The site on this plant S-adenosyl-L-methionine-dependent methyltransferase poses a problem of mixed chemistry. Its helices, strands and loops present oily and aromatic side chains next to charged ones, and a nanobody has to cover the former without stranding the latter. All structures and binding effects here are predicted by computation, not measured at the bench.

Target: MKWSPQDAMEAYLQTLQVCKDHYNQDCTEYGGATKCIQPQCMEFISALAAGNQAKLMVQILSNEGVNPLTIALAVAAKHTGGRFICVLDQQQDMEDCKAQLSCYDLEDKVEFVHGNPCEIVIQFKSIDFAVIDCKFEDHLKLFKTIDVNPRGSIVLVSNLVRRRNGVSFGEVVRRKKGVEYVTLHIGQGMVLTRIGFTCNGHETRRYKRFHVTFES

Starting nanobody: EVQLVESGGGLVQPGGSLRLSCAASGFTFILATVAWFRQAPGKEREGVSGIFIFEEFTYYADSVKGRFTISSDNAKNTVYLQMNSLRPEDTAVYYCARLIFPFIFQPTGGGTLYWGKGTLVTVSS

Backbone model:
């Protein structure tokens, strides 16, 4: 993947504008309750996807449905002309999710699919950008099995919560070769990872493990 | 609170080298774009170089391309500006800045959220 600052900037600004135009709706999961970072984080995620020219994006939705990350990636899909697939479990109403997106004029930028995320995701190859919700019980299995673009991809793990059995997402990520990550404690926390190498092989992207906590 | 602390300025002869450092704190370093600006006496502040740390994507003003190199040490939350082949025209106070838009470098300083206090670089015989 080759970074495009122009595409990143356009997606950032458009996501910011969409949220401003509809601020009294579903932006609260990201920024309405947290004091200083959430709106910028949503725009930032849109910018990452668009700036990396993502052509295939997948999001695993929680039982809470469409959220600010969905808006961010739908805006990115509009800019890249790529596919954005949202995986719903059987308890979610697909028409409700579509209706939520039509409030933002983004319903035609997202493809909704019912099913088990681990079974659905293996049908897609070379995923450029993925969002895995930690509320999905098998999110670690999903991360291990997802088929990402080996030339460069981003996997964001959202709603990071501490697991009772002690196995952390960081331990799983550390075991995968060629993976760099950063942990962000925005809202309930998220982990942003980059996977893959440049085409030349001269530079391996490296993101040192670090922990950021927001106190507000 | 956000802090940007520059160091490494000094007096150097034309053709010489200096390395500036910017120690950063108070924000999520890896998600930031950190940039160097400079202001010569009697002139307006101008952009020199920037780095979007997460992507390791670098920006350079045309006047410094090939002579200056920006880099980061993410473990130390520090951005460096290696300045080679220095010229008298490079004499200025150099400022470290944290930009509002982490993927935009505007040479005029628009979109800058925080500024350091600056470090003086003098290039003369």
């Amino acid at each position: 993947m080759k970074w495009s600052p122009q595409d990143a900037m356009e997606a950032y600004l458009q996501t910011l504008q969409v949220c401003k135009d509809h601020y009294n709706q579903d932006c609260t999961e990201y920024g309405g309750a947290t004091k200083c970072i959430q709106p910028q984080c949503m725009e930032f995620i849109s910018a990452l996807a668009a700036g990396n020219q993502a052509k295939l994006m997948v999001q695993i939705l929680s039982n809470e449905g469409v959220n600010p990350l969905t808006i961010a990636l739908a805006v990115a899909a509009k800019h890249t002309g790529g596919r954005f697939i949202c995986v719903l479990d059987q308890q979610q109403d697909m028409e409700d999710c579509k209706a939520q997106l039509s409030c933002y004029d983004l319903e035609d930028k997202v493809e909704f699919v019912h099913g088990n995320p681990c079974e659905i995701v293996i049908q897609f190859k070379s995923i450029d950008f993925a969002v895995i919700d930690c509320k999905f019980e098998d999110h670690l299995k999903l991360f291990k099995t997802i088929d990402v673009n080996p030339r460069g991809s981003i996997v964001l793990v959202s709603n990071l919560v501490r697991r009772r059995n002690g196995v952390s997402f960081g331990e799983v990520v550390r075991r995968k070769k060629g993976v760099e990550y950063v942990t962000l404690h925005i809202g309930q926390g998220m982990v942003l990872t980059r996977i893959g190498f440049t085409c030349n092989g001269h530079e391996t992207r490296r993101y040192k493990r670090f922990h950021v906590t927001f106190e507000s | 609170e956000v802090q940007l602390v520059e160091s490494g300025g000094g007096l150097v002869q034309p053709g010489g080298s200096l390395r500036l450092s910017c120690a950063a704190s108070g924000f999520t370093f890896i998600l930031a774009t950190v940039a160097w600006f400079r202001q010569a006496p009697g002139k307006e502040r101008e952009g020199v170089s920037g780095i979007f740390i997460f992507e390791e994507f670098t920006y350079y003003a045309d006047s410094v391309k090939g002579r200056f190199t920006i880099s980061s040490d993410n473990a130390k939350n520090t951005v460096y500006l290696q300045m080679n082949s220095l010229r008298p025209e490079d004499t200025a106070v150099y400022y470290c800045a944290r930009l509002i838009f982490p993927f935009i470098f505007q040479p005029t300083g628009g979109g800058t959220l925080y500024w350091g206090k600056g470090t003086l670089v003098t290039v003369s015989s």

Numbering is sequential along each chain and follows no antibody scheme. Each mutant is compared with its parent, the best design so far.

## Mutant 1

How does the E55V, F103P mutant compare with the starting design?

Result: It is predicted to bind better and becomes the parent. In CDR2, E55 forms a salt bridge with target R194, whereas V55 nestles against target W3 and F197. In CDR3, proline gives up F103's broad contact with the target's helices. The nanobody shifts, and its E56 takes over the salt bridge, which may offset those losses.

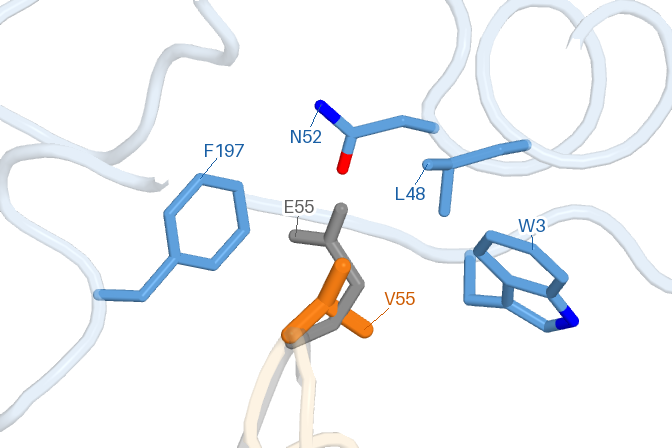
E55V near target W3, N52 and F197, with the old binder overlaid on the new pose (old side chain gray, new orange, target blue). Each close-up shows one of several predicted models, with close polar atoms joined by dashes; a bond that most other predictions lack is treated as absent in the text.

## Mutant 2

What do Y59M and F101L do to the interaction?

Result: They loosen the predicted interaction greatly. Binder position 59 has no lasting contact either way. F101 rests against target Y12, F44 and A47, while leucine trades F44 for M9 as the pose moves. A flat ring probably suits this aromatic patch better than a branched chain.

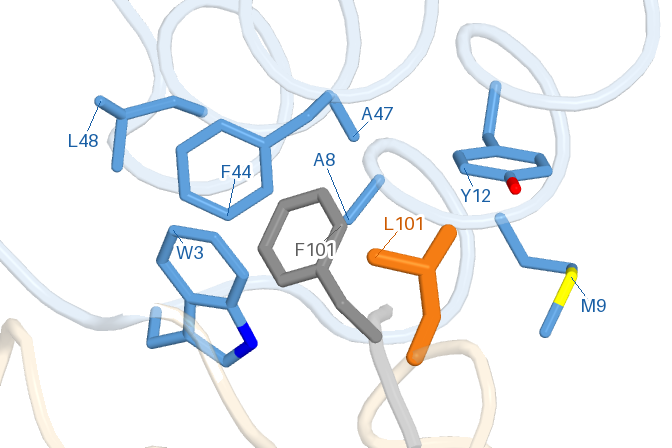
F101L among target M9, Y12, F44 and A47.

## Mutant 3

Do I30L, E56D and F57Y bring stronger binding?

Result: Yes, stronger binding is predicted, and all three carry forward. In CDR1, I30 touches only target V182, while leucine also reaches E180, Y181 and R194. The binder's shorter D56 keeps the salt bridge and adds a hydrogen bond to the backbone of target C199. Y57 stays on target W3, so positions 30 and 56 seem the likelier contributors.

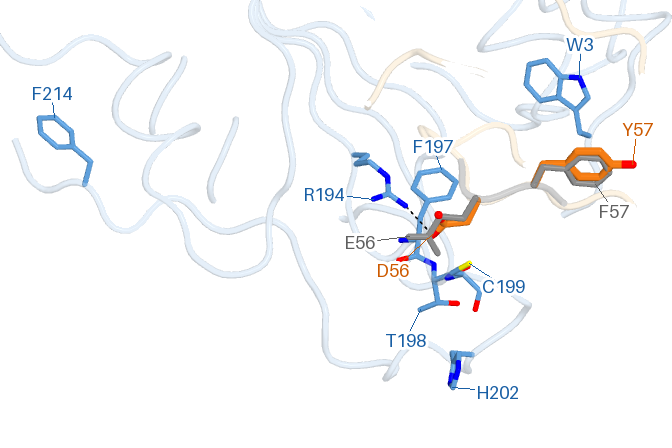
E56D and F57Y beside target W3, R194, T198 and C199.

## Mutant 4

How does affinity with F54I and F101L compare with the parent's?

Result: It is predicted to fall far short. Isoleucine keeps F54's contacts on the target's strands but loses target L48. L101 retains only target F44, letting go of W3, Y12 and A47, and the pose shifts. Both smaller side chains appear to span less of the hydrophobic surface.

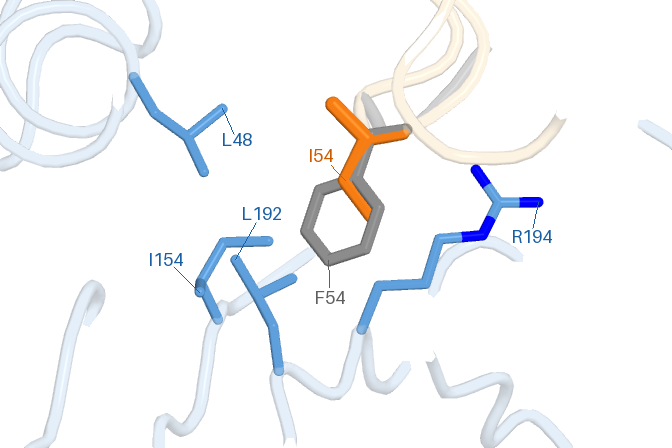
F54I near target L48, I154, L192 and R194, with the old binder overlaid on the new pose.

## Mutant 5

What happens to the interaction with L31R and P102F?

Result: It loosens sharply in the prediction, and no reliable pose emerges. The parent's L31 lies on target F44 and V182, and its P102 on target A8, M9 and Y12. A charge on that oily surface could be costly, as could a bulky ring replacing compact proline.

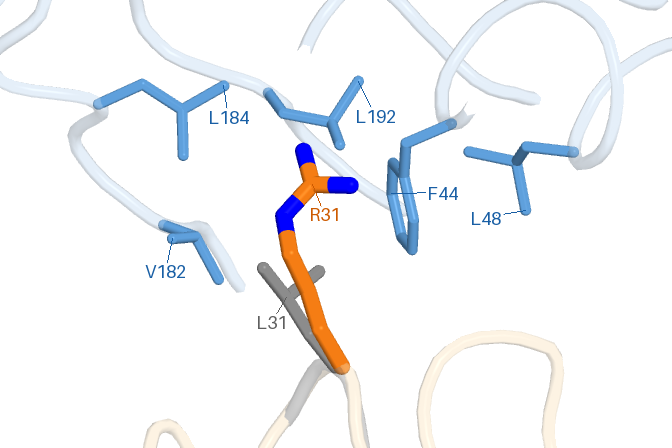
L31R placed on the parent's pose, near target F44, V182 and L184.

## Mutant 6

Does binding strengthen with T28R, L31Y and D56S?

Result: No, predicted binding weakens greatly, and the nanobody cannot be placed with confidence. Serine lacks the charge that pairs with target R194, while the other changes enlarge two residues that touch target V182. Lost attraction and crowding are both plausible causes.

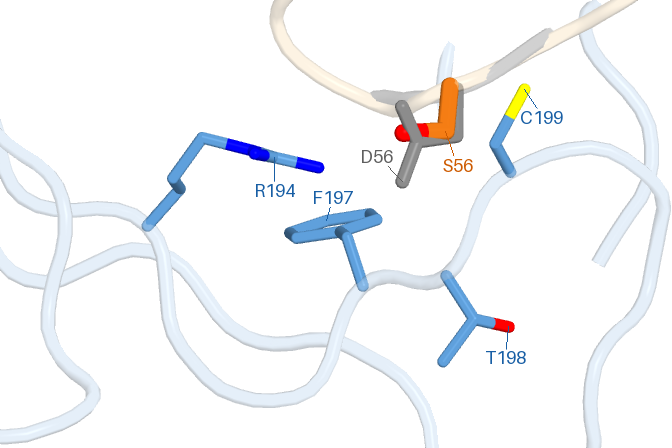
D56S placed on the parent's pose, beside target R194, T198 and C199.

## Mutant 7

How does the L30K, P102I mutant measure up?

Result: Its predicted affinity is far below the parent's. Of L30's target partners, lysine keeps only V182. I102 leaves the target helix bearing A8, M9 and Y12 for W3 and F44. The shifted pose also breaks the binder's D56 salt bridge, so the damage seems to spread beyond the changed positions.

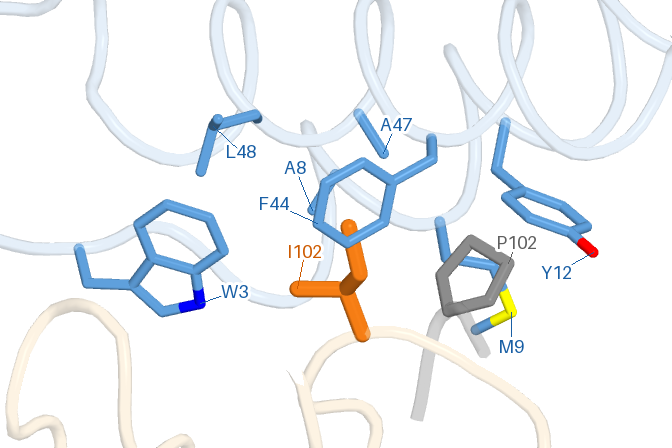
P102I among target W3, A8, M9, Y12 and F44.

## Mutant 8

What effect do F52L, D56L and F101R have?

Result: The modelled interaction becomes much looser. L52 leaves target W3 and L48 for Y12, L56 cannot form a salt bridge, and R101 merely grazes target Y23 and N24. Removing two rings and a charge together probably explains why the nanobody adopts a different pose.

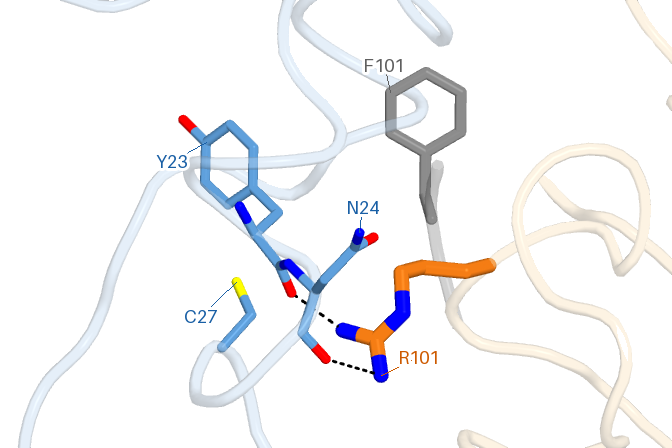
F101R near target Y23, N24 and C27, with the old binder overlaid on the new pose.

## Mutant 9

Do F54Y and I104Y make a stronger binder?

Result: No, binding is expected to be much weaker. Y54 keeps the old packing and adds a hydrogen bond to the backbone of target T193, while Y104 stays on target M9. However, the binder's D56 loses its salt bridge, and its L30 slips off target Y181 and R194. Accommodating the hydroxyl at 54 may cost more than the new bond returns.

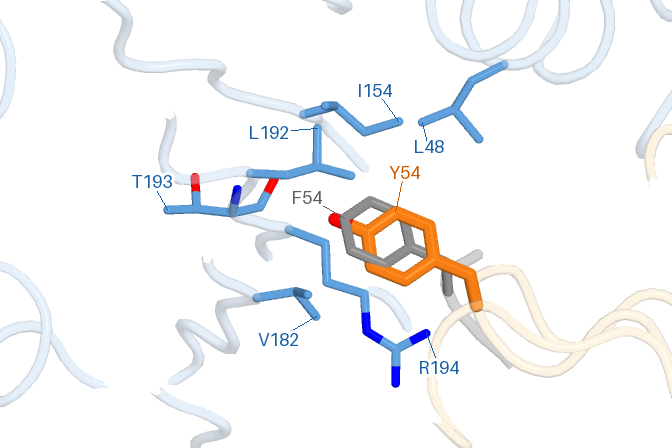
F54Y among target L48, I154, L192, T193 and R194.

## Mutant 10

Where do L30V, F101Y and I104W leave affinity?

Result: The mutant trails the parent badly in predicted affinity. Y101 holds only target Y12, and V30 exchanges target E180, Y181 and R194 for F210 and V212. W104 adds contact with target Y12, but the pose moves and the D56 salt bridge breaks. The extra bulk apparently cannot replace what is lost.

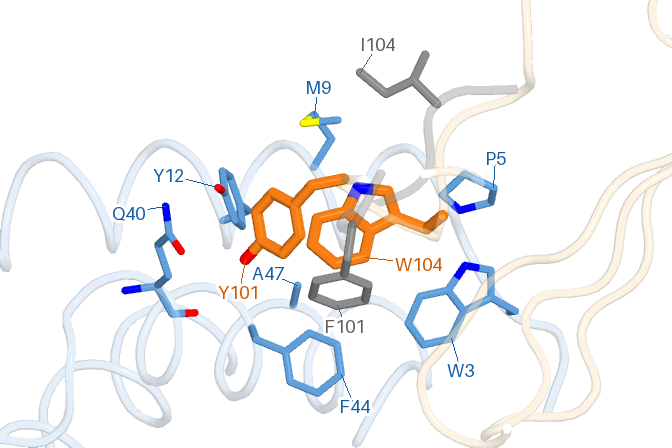
F101Y and I104W near target M9, Y12 and F44, with the old binder overlaid on the new pose.

## Mutant 11

What do L30F and F54G do to binding?

Result: They are predicted to loosen it severely, leaving no trustworthy pose. Glycine removes the ring that covers target L48, I154, L192 and R194, probably leaving a gap and a floppier loop. The larger F30 may also fit poorly.

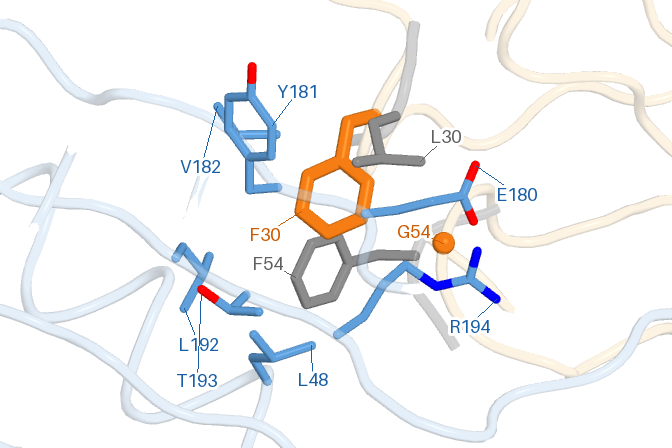
L30F and F54G placed on the parent's pose, near target L48, V182, L192 and R194.

## Mutant 12

Is binding stronger with F105A and T112V?

Result: Yes, predicted binding improves, and this mutant becomes the parent. Neither original residue has a stable target contact, and A105 only brushes target P5. The binder's P103 gains packing against target W3, while its I104 leaves target M9 and its D56 loses the hydrogen bond to target C199. These contacts do not clearly explain the gain.

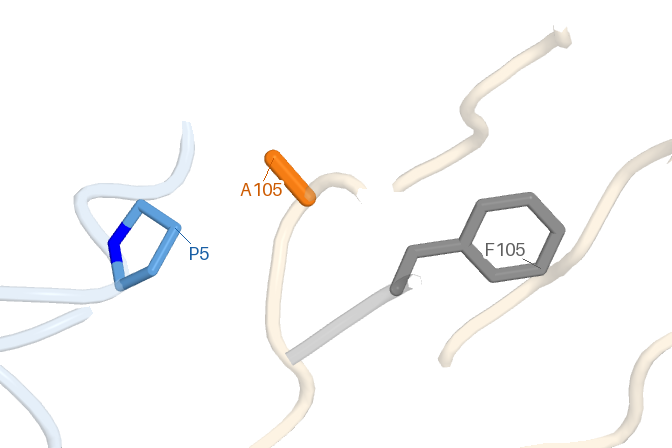
F105A beside target P5.

## Mutant 13

How does the I100P, I104G mutant compare?

Result: It outperforms the parent in predicted affinity, and both changes stay. Binder position 100 has no steady partner and 104 only skims target P5, before and after. The contacts offer no explanation, though proline's rigidity and glycine's freedom to turn may favor the bound shape of CDR3.

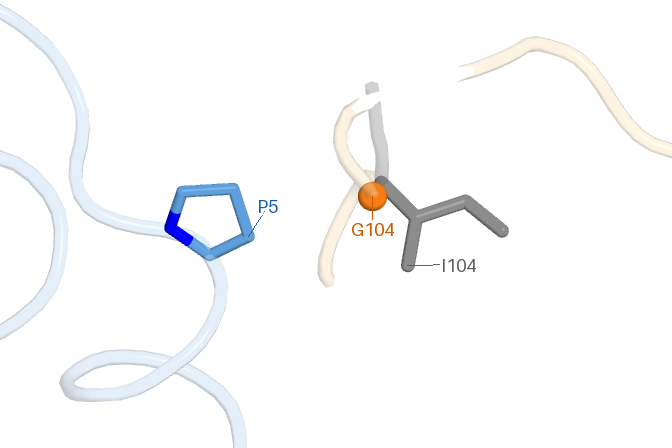
I104G beside target P5.

## Mutant 14

How do L30I and P103D affect the interaction?

Result: The computed interaction is far looser, and the pose is uncertain. The parent's P103 sits against target W3 and hydrogen-bonds to it through the backbone. Aspartate brings charge and flexibility there. Earlier designs hold a pose with I30, so P103D is the likelier cause, though losing leucine's reach may contribute.

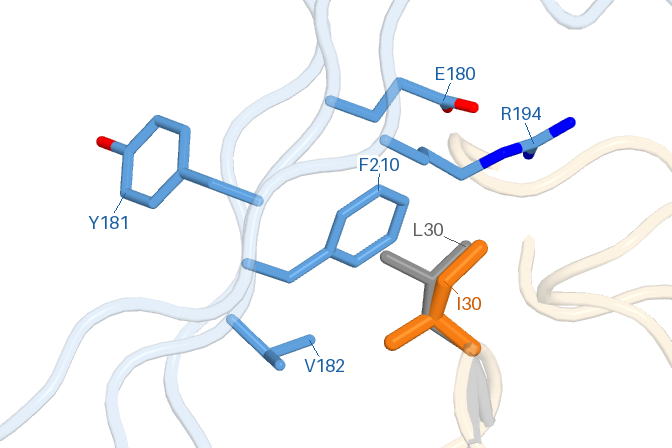
L30I placed on the parent's pose, near target E180, Y181, V182, R194 and F210.

## Mutant 15

Do F101Y and A105G strengthen binding?

Result: No, predicted binding weakens. Y101 gains hydrogen bonds to the backbone of target F44 and L48 but loses target W3, while G105 still just grazes target P5. The new bonds may not repay the lost packing and the cost of taking a hydroxyl out of water.

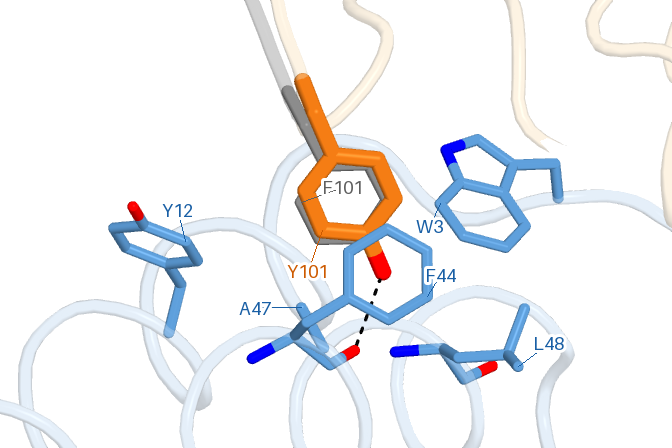
F101Y among target W3, Y12, F44, A47 and L48.

## What this target wants

The best design is mutant 13, predicted to bind far better than the start. It carries I30L, E55V, E56D, F57Y, I100P, F103P, I104G, F105A and T112V.

Final nanobody: EVQLVESGGGLVQPGGSLRLSCAASGFTFLLATVAWFRQAPGKEREGVSGIFIFVDYTYYADSVKGRFTISSDNAKNTVYLQMNSLRPEDTAVYYCARLPFPPGAQPTGGGVLYWGKGTLVTVSS

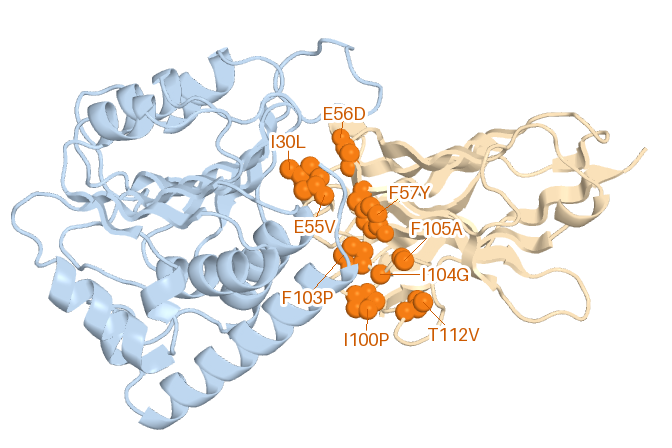
The final complex, with the target pale blue, the binder pale orange and changed side chains as orange spheres.

No change is tested alone, so each preference is an inference. The predictions favor phenylalanine at binder positions 54 and 101, the first covering target L48, I154 and L192, the second target W3, Y12, F44 and A47. They also favor leucines at 30 and 31 around target V182, and an acid at 56 to pair with target R194. The binder's F52, V55, Y57 and P103 surround target W3, while its compact P102 meets the nearby helix.

Small residues appear to suit binder positions 104 and 105, at the edge of the interface. The predictions disfavor shrinking the two key rings or giving them hydroxyls, putting charges on the hydrophobic contacts, and sacrificing the salt bridge.